Tuning a minibinder against a GP-PDE domain protein

The most distinctive residue at this site is a target histidine, set on a strand in a pocket lined with acidic and aromatic side chains. The target is a GP-PDE domain-containing protein from the Bacteroidota/Chlorobiota group. Every structure and binding effect here is computed rather than measured.

Target sequence: MNLRRHFSSQSTLKLSLGFFFASALLFFSGCQSESLTTKLTHELAPFPELIIDNGDDFVVIAHRGASGYAPENTMPAMELAYEMSAEMIEVDVMLSRDGVPVLFHDAKVDELTDGTGYLKDYSLVELQALDAGSWFSEEYVGTTIPTLEELLVWAQGKMTLNVEIKTEAFREELEQSVEPKVVALVEKYDMANQVIFSSFDYQILARLQELAPSIPAAVLYEAVQSGRKGPIDVVNELQADGFNCSWRQYSEQWQQLLEPSAVPVLIYTVNEAEQMAELIQRGVNGIFSDYPDVLAEVATAELSVAEVAAAELSTP

Starting binder: EREFRSSSEFRRFFDELLEQIEDGDDNADREYEELKELQEEDDDGDYDDEIEAIYDLIDRKEH

Here is the predicted structure of the unmutated complex.
Amino acid sequence: MNLRRHFSSQSTLKLSLGFFFASALLFFSGCQSESLTTKLTHELAPFPELIIDNGDDFVVIAHRGASGYAPENTMPAMELAYEMSAEMIEVDVMLSRDGVPVLFHDAKVDELTDGTGYLKDYSLVELQALDAGSWFSEEYVGTTIPTLEELLVWAQGKMTLNVEIKTEAFREELEQSVEPKVVALVEKYDMANQVIFSSFDYQILARLQELAPSIPAAVLYEAVQSGRKGPIDVVNELQADGFNCSWRQYSEQWQQLLEPSAVPVLIYTVNEAEQMAELIQRGVNGIFSDYPDVLAEVATAELSVAEVAAAELSTP
Amino acid sequence: EREFRSSSEFRRFFDELLEQIEDGDDNADREYEELKELQEEDDDGDYDDEIEAIYDLIDRKEH
Repeated sequence: MNLRRHFSSQSTLKLSLGFFFASALLFFSGCQSESLTTKLTHELAPFPELIIDNGDDFVVIAHRGASGYAPENTMPAMELAYEMSAEMIEVDVMLSRDGVPVLFHDAKVDELTDGTGYLKDYSLVELQALDAGSWFSEEYVGTTIPTLEELLVWAQGKMTLNVEIKTEAFREELEQSVEPKVVALVEKYDMANQVIFSSFDYQILARLQELAPSIPAAVLYEAVQSGRKGPIDVVNELQADGFNCSWRQYSEQWQQLLEPSAVPVLIYTVNEAEQMAELIQRGVNGIFSDYPDVLAEVATAELSVAEVAAAELSTP
Repeated sequence: EREFRSSSEFRRFFDELLEQIEDGDDNADREYEELKELQEEDDDGDYDDEIEAIYDLIDRKEH
């Protein structure tokens, strides 16, 4: 991605608004508040029921699969996440030169394969010839880049997926772009009730929602693309069904804005147990981790404590 | 603690940080801290859009 192109097209950040109006019955107090924008202007497409459900309202998401233990965005990482009882697997979707959705995070293949150059310049057959595992360890020599179709076949009736669509897969001409191809695959395998889409690219989100309004689409927050708007304003503008952001962005202010909204909040990427515990205590709806086993253990401990405390407060 | 005396100094520091990120830097915490220092030294907010775009880039790479 070329940051200089981004800067040339962006406007200056506006100052945030104070409290204009807390409710229809209140007179203006001279304060501006994002609390006036905490209410959703649309109905949420619900997240799918988890196939692997650990019995709470928090979701364990394996980031690029169990990527702390196996090469990211590969079938070994997905198999391992399943064995570790991850409740959801997040993956990254790119588009080959010949228009096939594949699992890969980076624009270039150089760091995670034995190839060089941009993924978009490779055909599917060429991508399948790359070794996508030896960068991780000798155990994974010969691991290949999977197609999204391969993942959907594997996950059918087995695993809930958070499918991130990368900007690099966008094409100006809709028929050549990633969005209709991904929707068609999800529908082909009857996976609409096992998938959440996500993207940092708000054009992609808009297309996905138009093509498949019943499949939930979560926004991945970007300050520049959003004009530095608060989380609920972004959710309303995009009609998003979920809000995902970095743990570094998830301030007390954002928590206070998001808590009353019913919008699911998912936080990436958290690999330290103390940070996991803190975020779970703050009431986030899920966490992306490279170590889903560690996350599941922390979540079990933290949510058991919370259930006991809540029960004690509700007893006379 | 870094102070910029000109847009040229900012541009050089920005370009160095961007190159580190684009070269497959795997330490988002370090990148965030360097960027926070850059942001604190941007007294007038002249580079707000550029700084925010780097935060967005780090987040895209991490996720």

The binder has 63 residues and three helices. Helix 1 lies against the target's N-terminal helix, helix 2 meets target R248, and helix 3 runs past target R228 and E222 to the pocket. There the binder's terminal H63 meets the target histidine, coincidentally also H63. All substitutions are in the binder, and each variant builds on the best design so far.

1. Here Y32→E with H63→N lowers predicted binding. Binder E32 adds a salt bridge to target R248, but the pose shifts and binder D29 loses its own. In the pocket, N63 hydrogen-bonds to target E164 while giving up the histidine's packing against E90, L220 and F288. A less well filled pocket is a plausible cost, though either substitution could be responsible. The starting design stays.

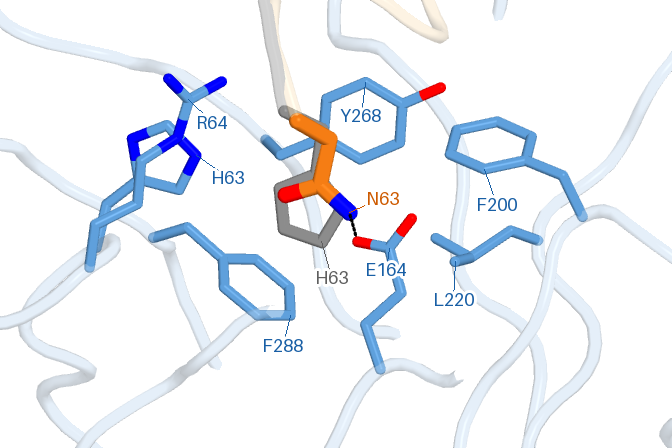
H63→N, with the old side chain gray, the new one orange and target residues, including H63, E164, F200 and Y268, blue. The close-ups each come from a single predicted structure, whose polar contacts are dashed; the description keeps to bonds found in a majority of the models.

2. Following G24→R and K61→M, the complex shows improved predicted binding. The loop glycine has no lasting contact, whereas R24 forms salt bridges with target E72 and D106 and rests against L112. That acidic patch probably offsets the nearby positive charge of target R64. Binder M61 keeps the backbone hydrogen bond to R64, drops a positive charge and adds packing against target H105. Both substitutions carry forward.

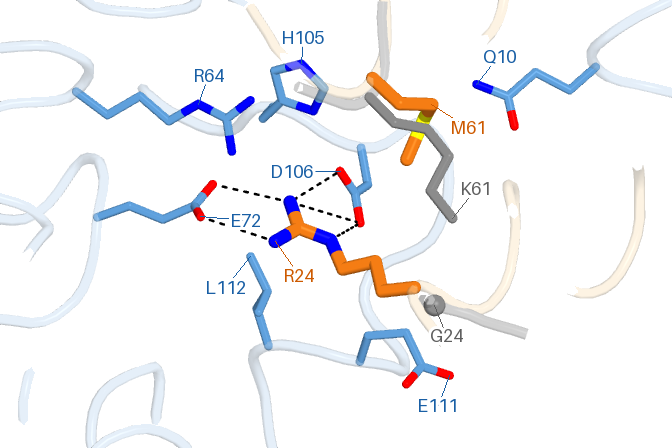
G24→R and K61→M beside target R64, E72, H105, D106 and L112.

3. E52→D, D59→N and E62→D versus the best design so far: a predicted tie. Binder D52 keeps the salt bridge to target R228 but packs less, and N59 loses the hydrogen bond to target Q249. Binder D62 trades a salt bridge with target R248 for contact with Y268 and a hydrogen bond to the T269 backbone. Gains and losses seem to cancel, and the variant is set aside.

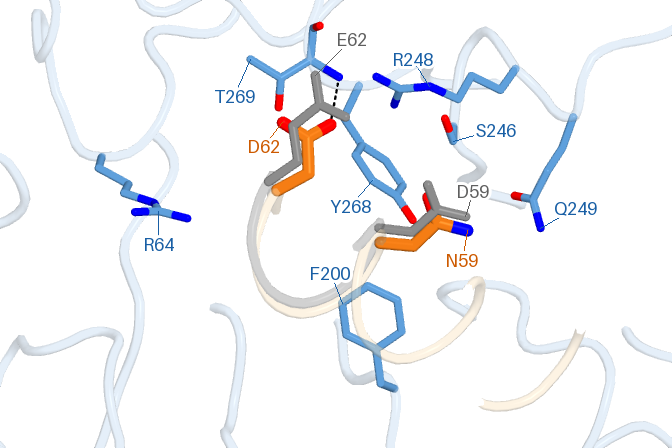
E62→D and D59→N with target R248, Q249, Y268 and T269.

4. Here L18→A, R24→Q, Y47→D and L57→V sharply lower predicted binding. The variant cannot be placed reliably on the target. Neutral glutamine cannot reproduce binder R24's salt bridges to target E72 and D106. The other three positions have no persistent target contact at this stage, but stripping their hydrophobic bulk may loosen the helical bundle. None is kept.

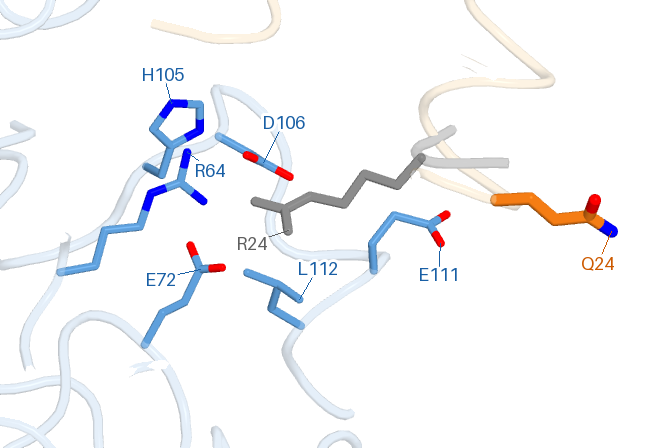
R24→Q, laid onto the earlier design's pose, near target R64, E72 and D106.

5. Following F13→V, E52→D and D59→N, predicted binding is essentially unchanged. Binder position 13 stays off the interface. Again D52 holds the salt bridge to target R228 while losing V224, and N59 stays against target Y268 while losing Q249. Binder H63 gains a hydrogen bond to target E164, which may compensate. The best design so far stands.

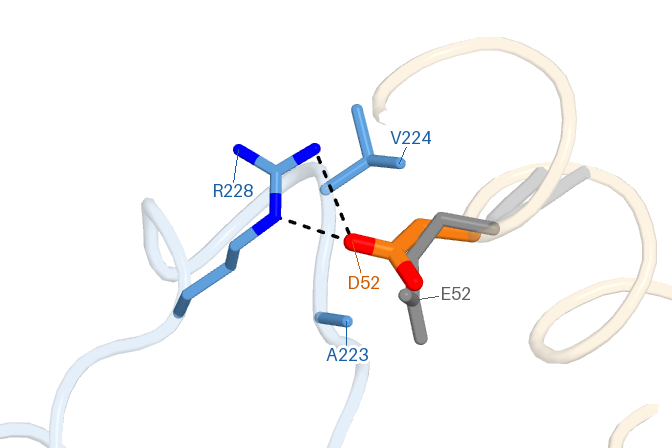
E52→D beside target A223, V224 and R228.

6. E22→R, A53→F, M61→Y and E62→D versus the best design so far: a large predicted advantage to the existing design. No dependable binding geometry emerges. Beforehand, binder A53 sits against target F7 and binder M61 against target H105, so aromatic rings may crowd those spots, while binder E22 has no regular partner. E62→D is a weaker suspect, since variant 3 tolerates it. All four are dropped.

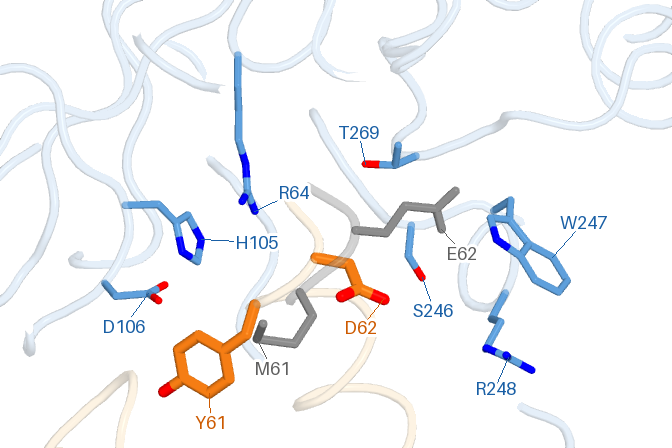
E62→D and M61→Y with target R64, H105, R248 and T269.

7. Here F10→Y, A28→Y, Y32→T and D59→T reduce modelled binding. Binder position 10 remains off the interface, and 28 still only grazes target R248. Binder T32 adds a hydrogen bond to R248, while T59 swaps a hydrogen bond with target Q249 for packing against S246. Binder E52 also slips off target V224. These mixed changes do not clearly explain the loss, and nothing carries forward.

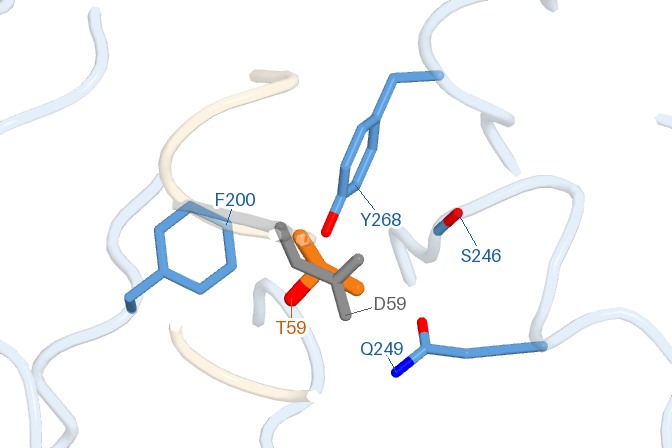
D59→T among target F200, S246, Q249 and Y268.

8. Following S7→W, D46→F and R60→L, the complex shows severely impaired predicted binding. Its arrangement is uncertain, but of the residues replaced, only binder R60 consistently touches the target. It lies against target F200 and forms a salt bridge with E222. Leucine offers neither that reach nor that charge, making it the likeliest cause, though it is not tested alone. The variant is discarded.

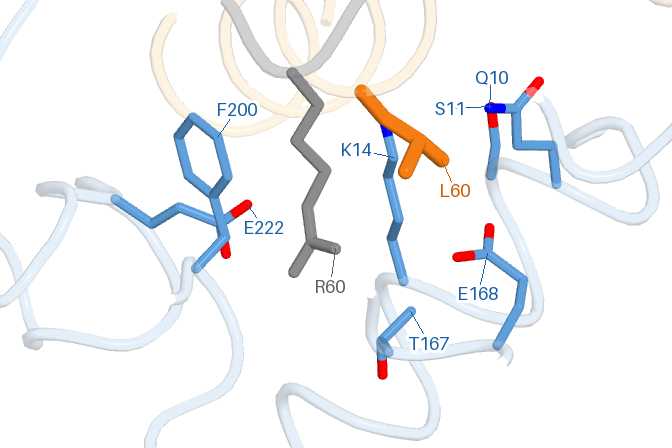
R60→L, laid onto the earlier design's pose, near target F200 and E222.

9. A28→L, E41→Q, D59→N and E62→D versus the best design so far: predicted advantage to the variant. Binder D62 gains target Y268 and a hydrogen bond to the T269 backbone, this time keeping the R248 salt bridge. Binder N59 loses target Q249, and binder H63 gains target E164. Variant 3 shares the substitutions at 59 and 62 yet only ties, so retaining binder E52 may matter. So might binder L28 and Q41, which hardly meet the target but could influence helix 2. All four carry forward.

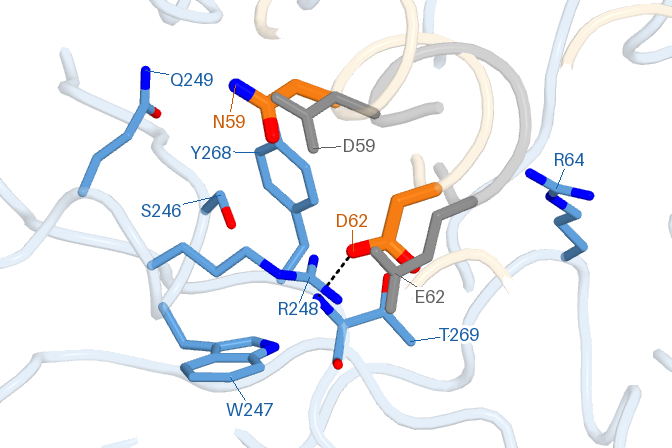
E62→D and D59→N beside target R64, R248, Y268 and T269.

10. Here L18→K, R24→K, L28→K and Y32→I weaken predicted binding. In the current pose, binder L18 nestles against target L3, R4 and F7, and lysine abandons that largely hydrophobic patch. Binder K24 keeps the salt bridge to target D106 but loses E72 and L112, suggesting that arginine's broad head spans the site better. Binder K28 makes no lasting contact, and I32 still meets target R248. None is retained.

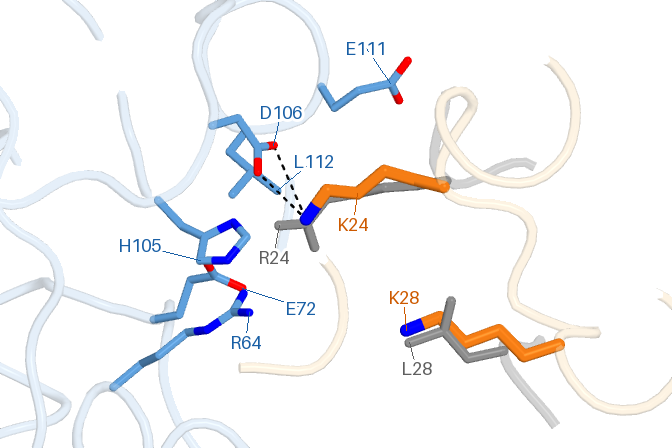
R24→K and L28→K, shown with target R64, E72, D106 and L112.

11. Following R12→E, D48→L and E52→D, computed binding is impaired. Binder position 12 has no stable target partner either way. Binder L48 keeps the backbone hydrogen bond to target R228 and adds packing, while D52 loses target V224. Since E52→D also appears in two ties, the contacts offer no clear explanation. The best design so far is unchanged.

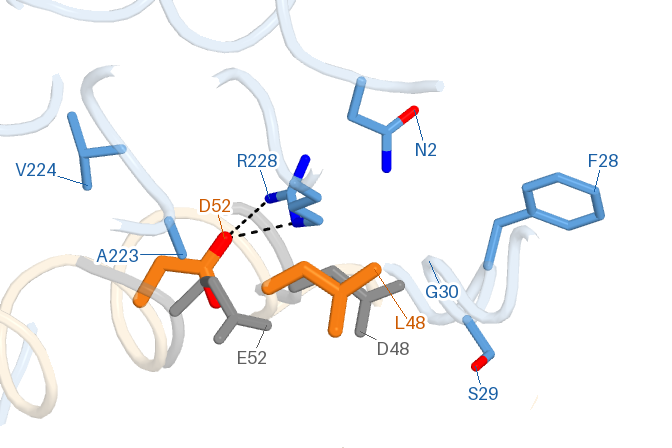
E52→D and D48→L near target A223, V224 and R228.

12. L18→Y, D49→W and D56→K versus the best design so far: the prediction strongly favors the existing design. The variant has no trustworthy pose. Tryptophan removes the charge that pairs binder D49 with target R228, and tyrosine may fit poorly by target L3 and F7. Lysine looks attractive beside target E222, but binder D56 hydrogen-bonds to the backbone of target A223 and V224, presumably as an acceptor, a role lysine's side chain cannot fill. All three are dropped.

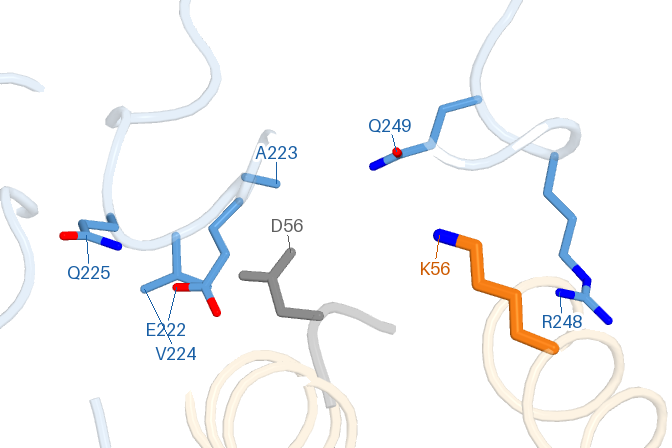
D56→K, laid onto the earlier design's pose, beside target E222, A223 and V224.

13. Here Y32→L, D49→Y, E52→Y and N59→W greatly lower predicted binding. With no reliable model of the complex, only the old contacts offer clues. Binder D49 and E52 both pair with target R228, and tyrosines erase those charges. Tryptophan may also crowd target Y268, and leucine replaces the ring lying against target R248. Nothing is kept.

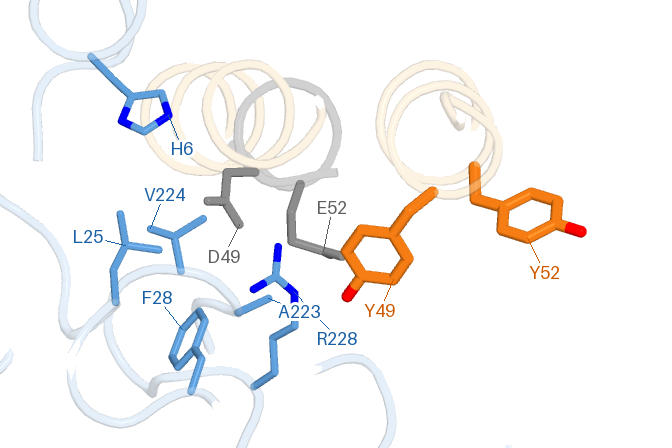
E52→Y and D49→Y, laid onto the earlier design's pose, near target A223, V224 and R228.

14. Following E52→K and H63→K, the complex shows weaker predicted binding. Binder K63 preserves the pocket packing and forms salt bridges with target E90 and E164, though its backbone hydrogen bond to R64 goes. Meanwhile binder K52 loses the salt bridge to target R228, as does neighboring D49. The charge reversal looks the more likely cost, leaving lysine's merit in the pocket unresolved. Neither carries forward.

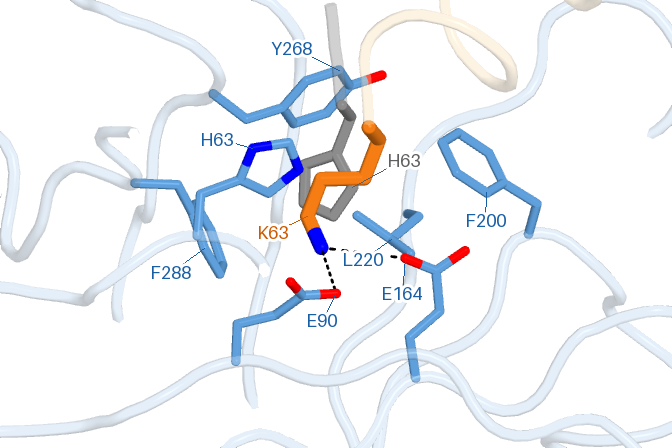
H63→K among target H63, E90, E164, F200 and Y268.

15. E19→D, D29→M and E50→Q versus the best design so far: a large predicted advantage to the existing design. Binder M29 touches target R248 but cannot replace the aspartate's salt bridge. Binder Q50 loses target F7, and position 19 remains without a partner. The pose also shifts, pulling binder F14 off target F7 and binder L18 off target L3 and R4, so the damage may be spread out. The variant is set aside.

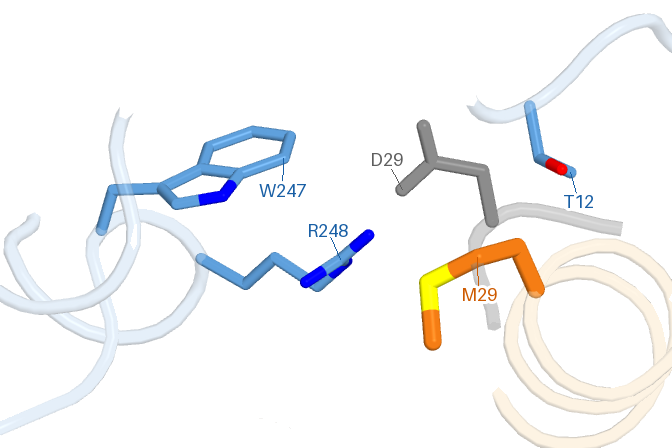
D29→M beside target T12, W247 and R248.

16. Here R11→L, L18→I and D48→P raise predicted binding. The contacts do not explain why: binder L11 loses a hydrogen bond to target S11, I18 keeps target L3 and F7 but not R4, and P48 loses the backbone hydrogen bond to target R228. Proline might stiffen the start of helix 3, but that is conjecture. All three carry forward.

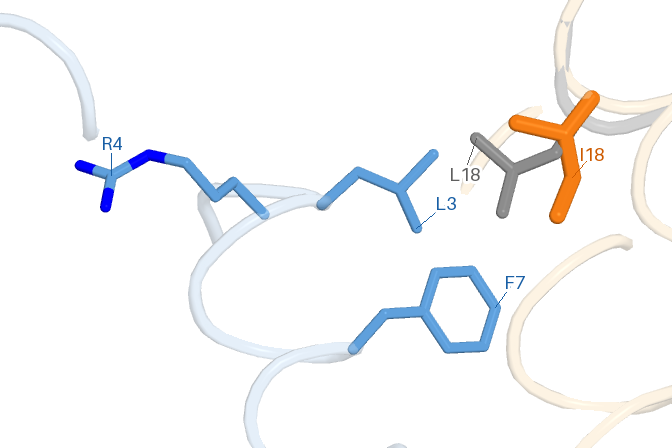
L18→I against target L3, R4 and F7.

17. Following P48→L and I58→V, predicted binding is much poorer. Either residue at binder position 48 merely brushes target R228, and 58 stays off the interface. The pose shifts and binder E52 loses target V224, which seems too little for such a drop. An effect on the binder's own fold is possible. Neither substitution is kept.

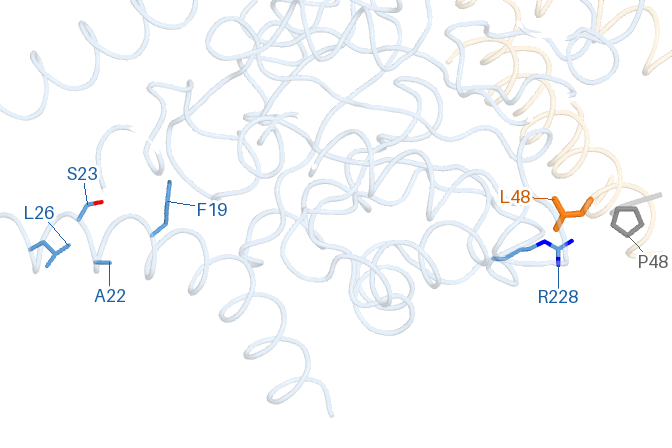
P48→L with target F19, A22, S23, L26 and R228.

The overall best is variant 16, which has a confidently modelled interface and is predicted to bind far better than the start. It carries R11→L, L18→I, G24→R, A28→L, E41→Q, D48→P, D59→N, K61→M and E62→D.

Final binder: EREFRSSSEFLRFFDELIEQIEDRDDNLDREYEELKELQEQDDDGDYPDEIEAIYDLINRMDH

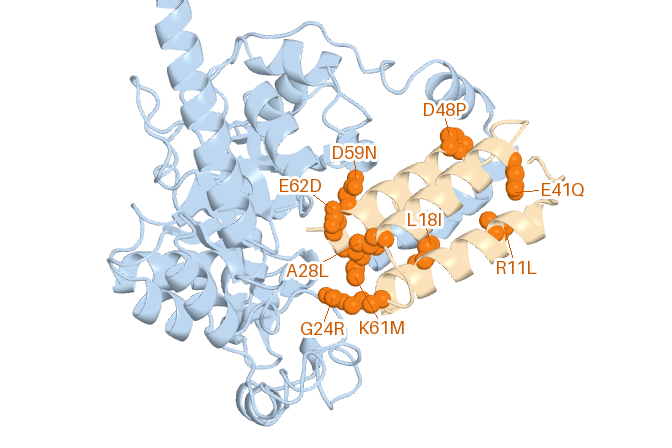
The whole final complex, with the target pale blue, the binder pale orange and side chains that differ from the start as orange spheres.

So what does this target want? The predictions favor a binder whose C-terminus fills the pocket, with histidine at 63 against target E90, F200, L220, Y268 and F288. Supporting it are aspartate at 62 by the target's T269 backbone, methionine at 61 against target H105, and arginine at 60 reaching target F200 and E222.

Around the pocket, they favor matched chemistry: arginine at binder position 24 for target E72 and D106, an acid at 29 and tyrosine at 32 for target R248, and acids at 49 and 52 for target R228. Aspartate at 56 suits the backbone of target A223 and V224, and a branched hydrophobic residue at 18 suits target L3 and F7.

The predictions disfavor removing or reversing those charges, loading helix 3's contact face with large aromatics, and assuming that positions with little target contact, such as 48 and 58, are free to change. Because every variant combines substitutions, each single-position preference remains an inference.